# Designing an antibody against a DUF2564 domain-containing protein

The target is a DUF2564 domain-containing protein, or possibly one domain of it. The binding site is largely helical and mixes charged, polar and hydrophobic side chains.

Target sequence: MSYEDGYKNLEQIELAIKAAQHMVGQATHSMDSEQLQAATAALEQAETQFKQALAYQGNIDEAFFAHSSALLDQATHQLEEAQDDYR

Starting antibody Fv: VH: EVQLLESGGGLVQPGGSLRLSCAASGFTFRLYAMGWVRQAPGKGLEWVSSISSSGSSTYYADSVKGRFTISRDNSKNTLYLQMNSLRAEDTAVYYCAKANKPHRINDFGYWGQGTLVTVSS VL: DIQMTQSPSSLSASVGDRVTITCRASQYIMNYLNWYQQKPGKAPKLLIYSASTLQSGVPSRFSGSGSGTDFTLTISSLQPEDFATYYCQQDLSQLTTFGQGTKVEIK

A model of the two together, with the target as the first chain:
């Protein structure tokens, strides 16, 4: 409510990253091909929102973006390890 | 091992059309974004187009927007580039490229050997 | 578009030399900067992603540094097989762009 202008992206980015982390965890546990595809799409969408916020640069919180980037990398690493084990 | 094999290059007249294909193997194709990067003879690398893992998002360089269409068939592990209204400046080796990580679109970790497109009268 | 400017355009060095190539972005890109190596007649090869992370299989004499707008690729001890052209690339924008390249020649 108090942040209905176009710069409430940081909270939405954090939520997107957490959603992607959760989907990766589910997909790597189940190894279901549809869950793996959905987890990948969630990672792509979280990364896109993150990059779009950086590109506008105005009120960029560098500590937030560094932390968020690390979380995305961790989720991606988990997905990649699961793909190697899928075989 | 990751393998990317481009095909469909050749000689074409200005205004003509050509469809490039890239056959992918050695990885789970549907989980990675893919792209096309070209290199004119003696010149540097120029990004052409990218496509998300599902195919739902596509991106184009301004120099090709409206003329080129990127697509993928995840059931056939194949990436495509439809090139219409070709111009002499489109002459280049066209590389198929795979994203390095599932969350990155343009982080090209693996490349094919390229296919030559020559646009000449 | 985000413009990527490499320096120098070319250089000559001897085996064993420390080689430094720089790349400057026209706007802040955090660490969304990749380095590629291309040998004549071959496809490019990813060396470094996220500004400083070495790709698997790349020798440890290669390193990357920088964040924001100014980035550096360093080869700590040049080897004969490092004769190649090196490109930086920003992947912050969905419209990714490459630098113009730096040709490294062995004396």
């Amino acid at each position: 409510m108090s942040y209905e202008d176009g710069y409430k992206n940081l909270e939405q980015i954090e939520l997107a990253i957490k959603a992607a982390q959760h989907m990766v965890g589910q997909a790597t546990h189940s190894m279901d091909s549809e869950q793996l595809q959905a987890a990948t799409a969630a990672l792509e969408q979280a990364e896109t929102q993150f990059k779009q916020a950086l590109a506008y640069q105005g009120n960029i919180d560098e500590a937030f973006f560094a932390h968020s980037s690390a979380l995305l990398d961790q989720a991606t690493h988990q997905l990649e390890e699961a793909q190697d084990d899928y075989r | 091992e990751v393998q990317l094999l481009e095909s469909g290059g050749g000689l074409v007249q200005p205004g003509g059309s050509l469809r490039l294909s890239c056959a992918a193997s050695g990885f789970t194709f549907r989980l990675y974004a893919m792209g096309w990067v070209r290199q004119a003879p003696g010149k540097g690398l120029e990004w052409v187009s990218s496509i998300s893992s599902s195919g739902s998002s596509t991106y184009y360089a301004d120099s090709v927007k409206g003329r080129f269409t990127i697509s993928r068939d995840n059931s056939k592990n194949t990436l495509y580039l439809q090139m219409n209204s070709l111009r002499a400046e489109d002459t280049a080796v066209y590389y198929c490229a795979k994203a390095n990580k599932p969350h990155r679109i343009n982080d090209f970790g693996y490349w094919g050997q390229g296919t030559l497109v020559t646009v000449s009268s | 578009d985000i413009q990527m400017t490499q320096s120098p355009s070319s250089l000559s060095a001897s085996v064993g030399d420390r080689v430094t190539i720089t790349c400057r972005a026209s706007q802040y890109i955090m660490n969304y900067l990749n380095w590629y190596q291309q040998k004549p007649g071959k496809a490019p090869k990813l060396l470094i992603y996220s500004a400083s992370t070495l790709q698997s299989g790349v020798p440890s004499r290669f390193s990357g540094s920088g964040s924001g707008t100014d980035f550096t690729l360093t080869i700590s001890s040049l080897q004969p097989e490092d004769f190649a052209t090196y490109y930086c690339q920003q992947d912050l924008s969905q419209l990714t762009t490459f630098g113009q390249g730096t040709k490294v020649e062995i004396k």

Numbering runs sequentially along each chain. All structures and binding changes here are computational predictions, not experimental observations.

At the start, the heavy-chain complementarity-determining regions (CDRs) meet a surface that includes target L36, E44, T76 and Q83, while the light-chain CDRs cover target F50, K51 and L54. Both chains reach target E47. Each candidate is made from, and compared with, the parent sequence, meaning the best design so far.

## Heavy-chain S52T

Problem: Heavy-chain S52, in CDR-H2, only grazes target E44. Judge the S52T candidate: does predicted binding drop?

Solution: No, it holds steady, and the parent sequence stays. Threonine's extra methyl group adds bulk and the residue now rests against target E44, apparently to little benefit.

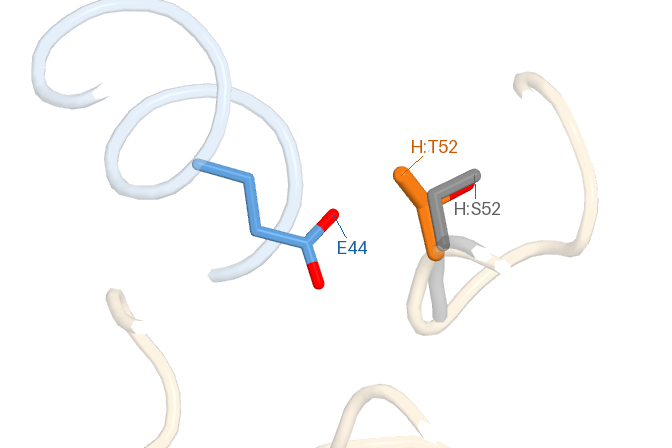
Heavy-chain S52T beside target E44, with the old side chain gray, the new one orange and the target residue blue. Each close-up shows one of several predicted models, with close polar atoms joined by dashes; the text counts only contacts that most of the models share.

## Heavy-chain S53A

Problem: Heavy-chain S53, in CDR-H2, hydrogen-bonds to target E44 through its hydroxyl and its backbone. Determine whether S53A retains, exceeds or falls short of the parent sequence's predicted binding.

Solution: It retains it and is not carried forward. Alanine keeps only the backbone bond, while heavy-chain G26 gains a backbone hydrogen bond to target R87 and light-chain Y28 meets target G58 and N59. Either the hydroxyl matters little or these gains offset its loss.

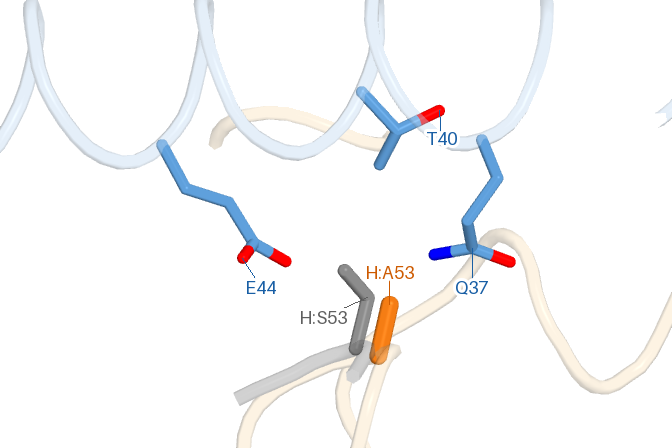
Heavy-chain S53A with target Q37, T40 and E44.

## Heavy-chain L31F

Problem: Heavy-chain L31, in CDR-H1, lies against target L36, T40 and Q83. Should you prioritize L31F when choosing binders to make?

Solution: Yes, predicted binding rises, and L31F joins the parent sequence. Phenylalanine keeps target L36 and Q83 and trades T40 for Y86. Its broad aromatic ring probably fills this partly hydrophobic patch better. Among other shifts, heavy-chain R104 gains a salt bridge to target D73.

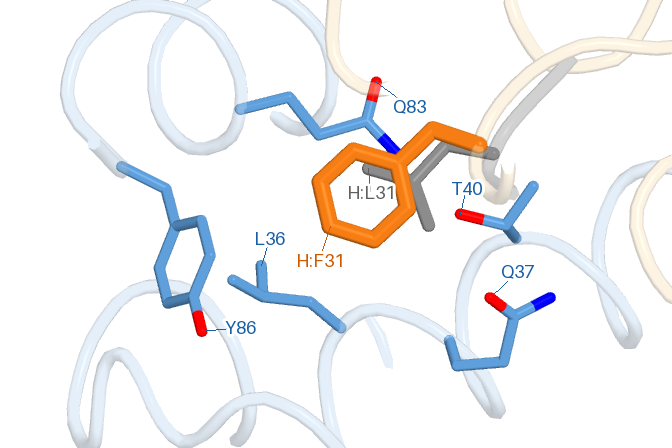
Heavy-chain L31F with target L36, Q37, T40, Q83 and Y86.

## Heavy-chain F31K

Problem: Heavy-chain F31 now nestles among target L36, Q83 and Y86. Does modelled binding drop with F31K?

Solution: Yes, sharply, so phenylalanine stays. Lysine merely brushes target Q83, and hydrogen bonds vanish from heavy-chain R30 to target S33 and from heavy-chain S53 to target E44. A flexible, charged side chain seems a poor substitute for the ring, which may also steady nearby contacts.

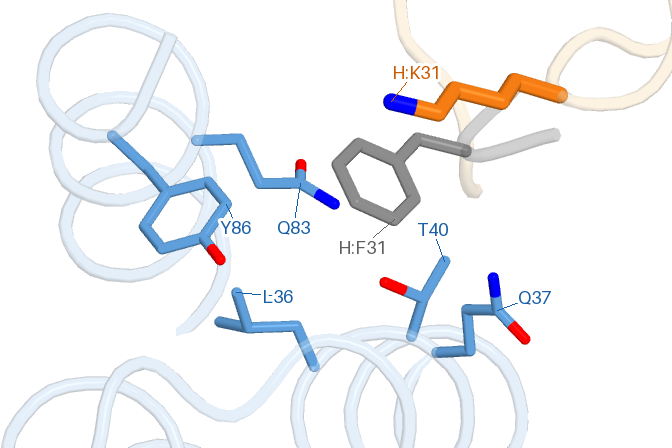
Heavy-chain F31K with target L36, Q37, T40, Q83 and Y86.

## Heavy-chain I105P

Problem: Heavy-chain I105, in CDR-H3, makes glancing contact with target T48. Does I105P retain, exceed or fall short of the parent sequence's computed binding?

Solution: It retains it, leaving the parent sequence unchanged. Proline just reaches target K51, and heavy-chain P102 loses contact with target Q83. The isoleucine probably had little contribution to lose.

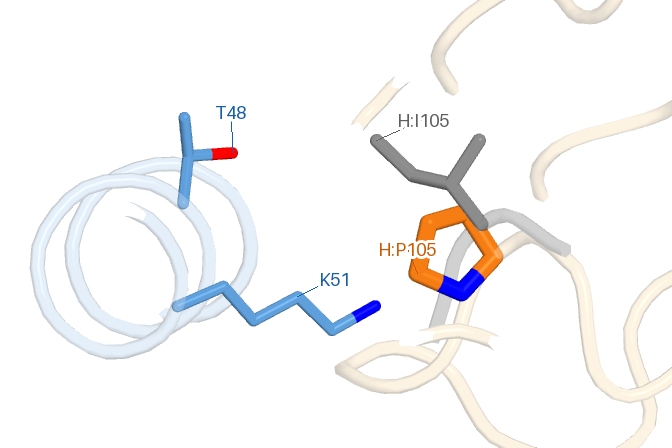
Heavy-chain I105P with target T48 and K51.

## Heavy-chain S53K

Problem: In the current parent sequence, heavy-chain S53 hydrogen-bonds to target Q37 and E44. Does S53K deserve priority?

Solution: No, predicted binding falls steeply, and serine stays. Lysine forms a salt bridge with target E44 but gives up serine's hydrogen bonds, including the backbone bond. Heavy-chain R30 also loses its bonds to target S33 and Q37, and heavy-chain F31 leaves target L36. Since alanine is tolerated, lysine is probably too bulky here.

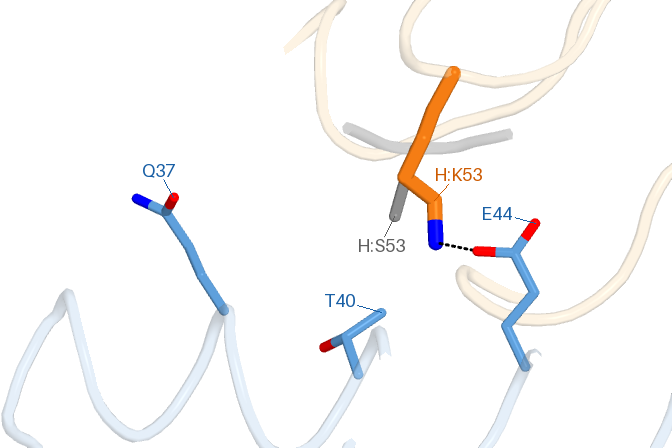
Heavy-chain S53K with target Q37, T40 and E44.

## Heavy-chain I105F

Problem: Heavy-chain I105 only skims target T48. Judge the I105F candidate: is binding expected to drop?

Solution: No, it holds steady, and the mutation is not kept. The ring leans on target E44, and light-chain M30 meets target F65. However, salt bridges disappear from heavy-chain R104 to target D73 and from light-chain D91 to target K51, so gains and losses may cancel.

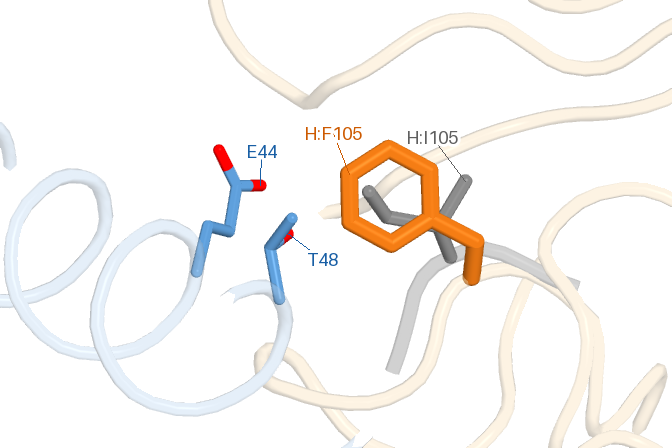
Heavy-chain I105F with target E44 and T48.

## Heavy-chain F31S

Problem: The ring of heavy-chain F31 contacts target L36, Q83 and Y86. Determine how F31S compares with the parent sequence in predicted binding.

Solution: It falls short and is set aside. Serine hydrogen-bonds to target Q83, but the ring's packing is gone, as are the bonds from heavy-chain R30 to target S33 and Q37. A small polar group apparently cannot replace a broad nonpolar surface.

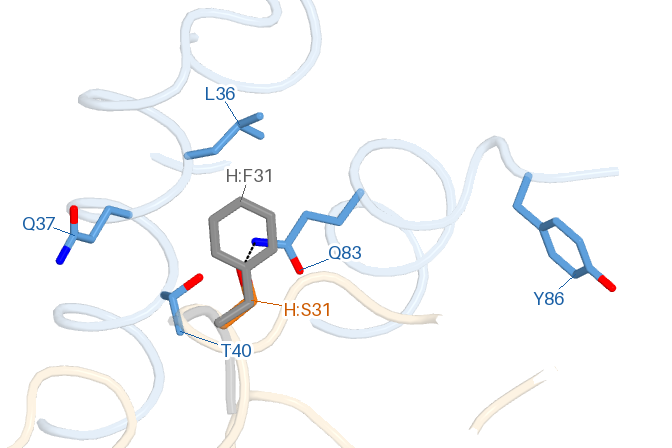
Heavy-chain F31S with target L36, Q37, T40, Q83 and Y86.

## Light-chain T53S

Problem: Light-chain T53, in CDR-L2, has no consistent contact with the target. Should you prioritize T53S?

Solution: There is no particular reason to: predicted binding is about the same, and the parent sequence stands. Serine also makes no lasting contact, which likely explains the tolerance, although heavy-chain F31 loses target Y86 and heavy-chain R104 loses its bridge to target D73.

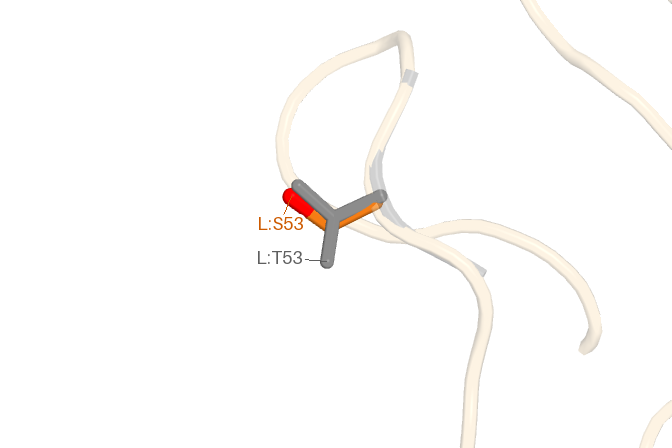
Light-chain T53S, with no target residue near enough to draw.

## Heavy-chain K101G

Problem: Heavy-chain K101, in CDR-H3, lies against target E80 and forms a salt bridge with it. Does computed binding drop with K101G?

Solution: No, it climbs, and K101G enters the parent sequence. Glycine hardly reaches target E80. Heavy-chain P102 exchanges target Q83 for T76, heavy-chain I105 settles against target E44, and heavy-chain R104 loses its bridge to target D73. These contacts do not clearly explain the gain. Glycine's backbone freedom may let the loop sit more comfortably.

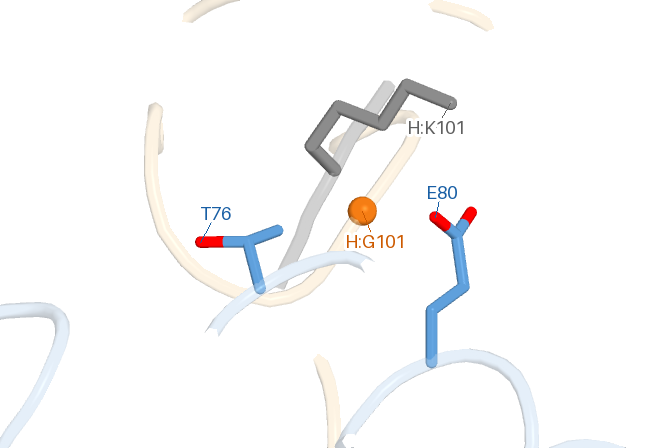
Heavy-chain K101G with target T76 and E80.

## Heavy-chain H103R

Problem: Heavy-chain H103, in CDR-H3, touches target L43, E47 and T76 and hydrogen-bonds to that threonine. Does H103R retain, exceed or fall short of the parent sequence's modelled binding?

Solution: It exceeds it and is carried forward. Arginine keeps the hydrogen bond, stretches along target L43, E47 and L72, and forms salt bridges with target E47 and D73. Its length and positive charge likely suit this mixture of leucines and acids better than the shorter, mostly neutral histidine does.

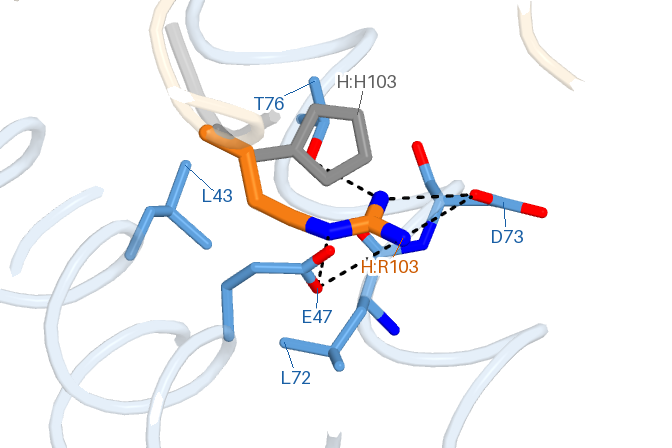
Heavy-chain H103R with target L43, E47, L72, D73 and T76.

## Light-chain D91S

Problem: Light-chain D91, in CDR-L3, holds target K51 through a salt bridge and a backbone hydrogen bond. Is D91S worth prioritizing?

Solution: No, predicted binding falls, so aspartate stays. Serine keeps the backbone bond but lacks the charge for a salt bridge, the likely cause. Contacts shift in CDR-H3 too, where heavy-chain P102 gains target L43 but loses target L79 and E80.

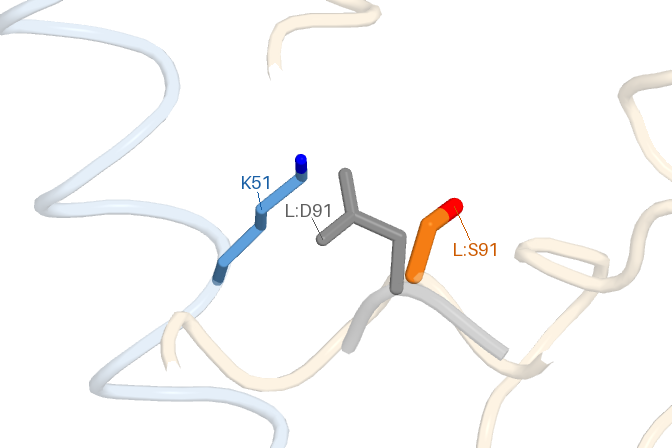
Light-chain D91S with target K51.

## Heavy-chain R30G

Problem: Heavy-chain R30, in CDR-H1, hydrogen-bonds to target S33 and rests on target Q37, to which its backbone also bonds. Judge R30G: does predicted binding drop?

Solution: No, it holds steady, and the parent sequence is unchanged. Glycine preserves the backbone bond to target Q37, and the arginine side chain seems to add little overall.

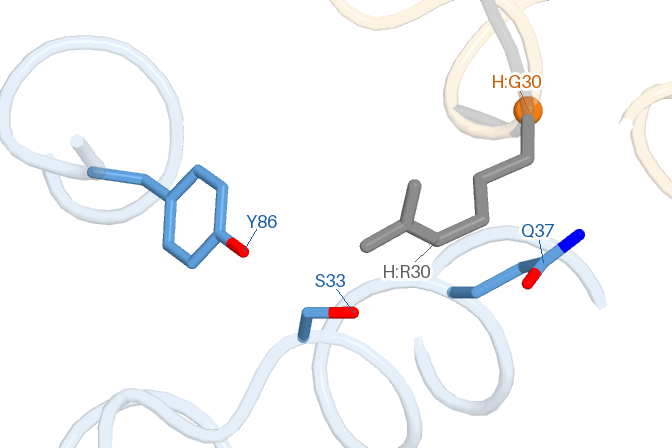
Heavy-chain R30G with target S33, Q37 and Y86.

## Light-chain Y32Q

Problem: Light-chain Y32, in CDR-L1, presses against target E47, F50 and K51 and hydrogen-bonds to the glutamate. Determine whether Y32Q matches, exceeds or falls short of the parent sequence's expected binding.

Solution: It falls far short, and tyrosine stays. Glutamine offers only a hydrogen bond to target K51. Heavy-chain P102 also loses target T76, L79 and E80, though CDR-H3 gains contacts with target L43 and S69. Tyrosine's ring and hydroxyl probably anchor this region where the chains meet.

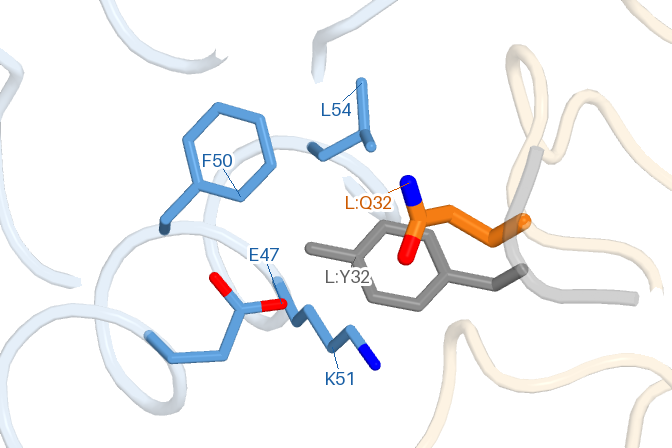
Light-chain Y32Q with target E47, F50, K51 and L54.

## Light-chain L92F

Problem: Light-chain L92, in CDR-L3, fits against target K51, L54 and A55. Should you give L92F priority?

Solution: No, modelled binding falls, so leucine stays. Phenylalanine still touches target L54 and A55 but loses K51. A flat, rigid ring may follow this helical surface less well than branched leucine.

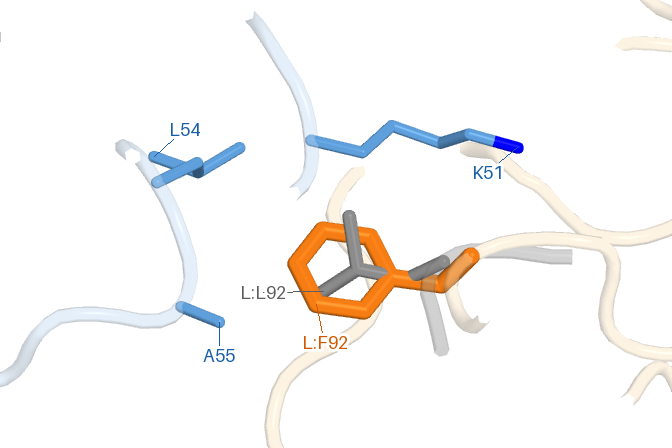
Light-chain L92F with target K51, L54 and A55.

## Light-chain D91P

Problem: Light-chain D91 pairs with target K51 through both its charge and its backbone. Is binding predicted to drop with D91P?

Solution: Yes, it drops, and the candidate is set aside. The backbone bond survives without the salt bridge, and heavy-chain P102 trades target T76, L79 and E80 for L43. The similar result with serine points to the missing negative charge as a shared cause.

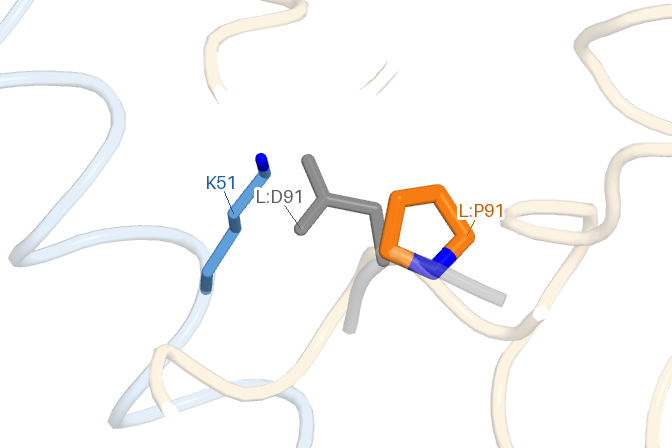
Light-chain D91P with target K51.

## Heavy-chain F31R

Problem: Heavy-chain F31 now sits against target L36, Q37, Q83 and Y86. Does F31R retain, exceed or fall short of the parent sequence's predicted binding?

Solution: It falls short by a wide margin and is not kept. Arginine touches target Q83 and forms a salt bridge with target D85, but loses the ring's other contacts. As with lysine, a long cationic side chain seems ill suited to this patch.

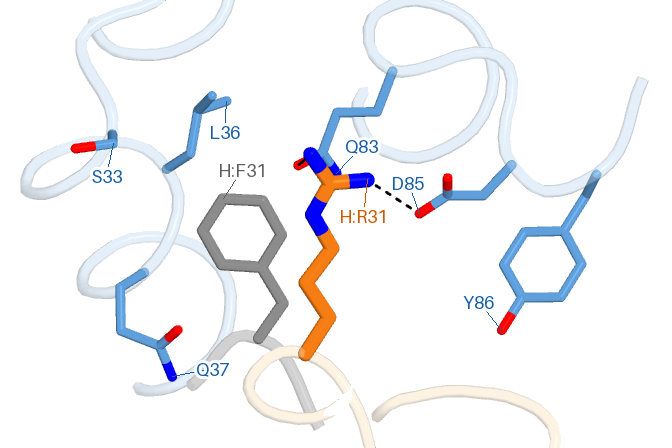
Heavy-chain F31R with target S33, L36, Q37, Q83, D85 and Y86.

## The resulting design

The best design carries heavy-chain L31F+K101G+H103R. It is predicted to bind far better than the starting antibody, and its interface is modelled with confidence.

Final sequence: VH: EVQLLESGGGLVQPGGSLRLSCAASGFTFRFYAMGWVRQAPGKGLEWVSSISSSGSSTYYADSVKGRFTISRDNSKNTLYLQMNSLRAEDTAVYYCAKANGPRRINDFGYWGQGTLVTVSS VL: DIQMTQSPSSLSASVGDRVTITCRASQYIMNYLNWYQQKPGKAPKLLIYSASTLQSGVPSRFSGSGSGTDFTLTISSLQPEDFATYYCQQDLSQLTTFGQGTKVEIK

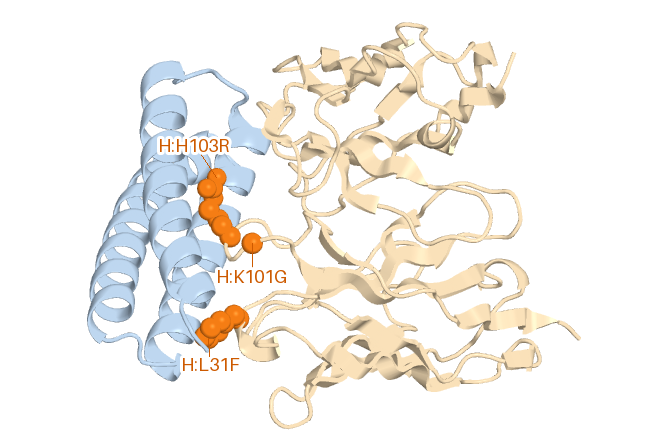
The whole final complex, with the target pale blue, the antibody pale orange and the side chains that differ from the start as orange spheres.

## What this target wants from a binder

On the heavy-chain side, the predictions favor phenylalanine at position 31, against target L36, Q83 and Y86, and arginine at 103, reaching target E47 and D73. They prefer glycine to lysine at heavy-chain 101, and a small residue at heavy-chain 53 that preserves the backbone bond to target E44.

On the light-chain side, they favor keeping the group around target K51: tyrosine at 32 for packing and a hydrogen bond to target E47, aspartate at 91 for charge, and leucine at 92 for shape. Heavy-chain 30, 52 and 105 and light-chain 53 tolerate the mutations tried, without predicted gain.

The predictions argue against lysine, arginine or serine at heavy-chain 31, lysine at heavy-chain 53, glutamine at light-chain 32, loss of the acid at light-chain 91 and phenylalanine at light-chain 92. Although the target offers many acidic residues, added positive charge is favored only where the surrounding packing and hydrogen bonds largely survive.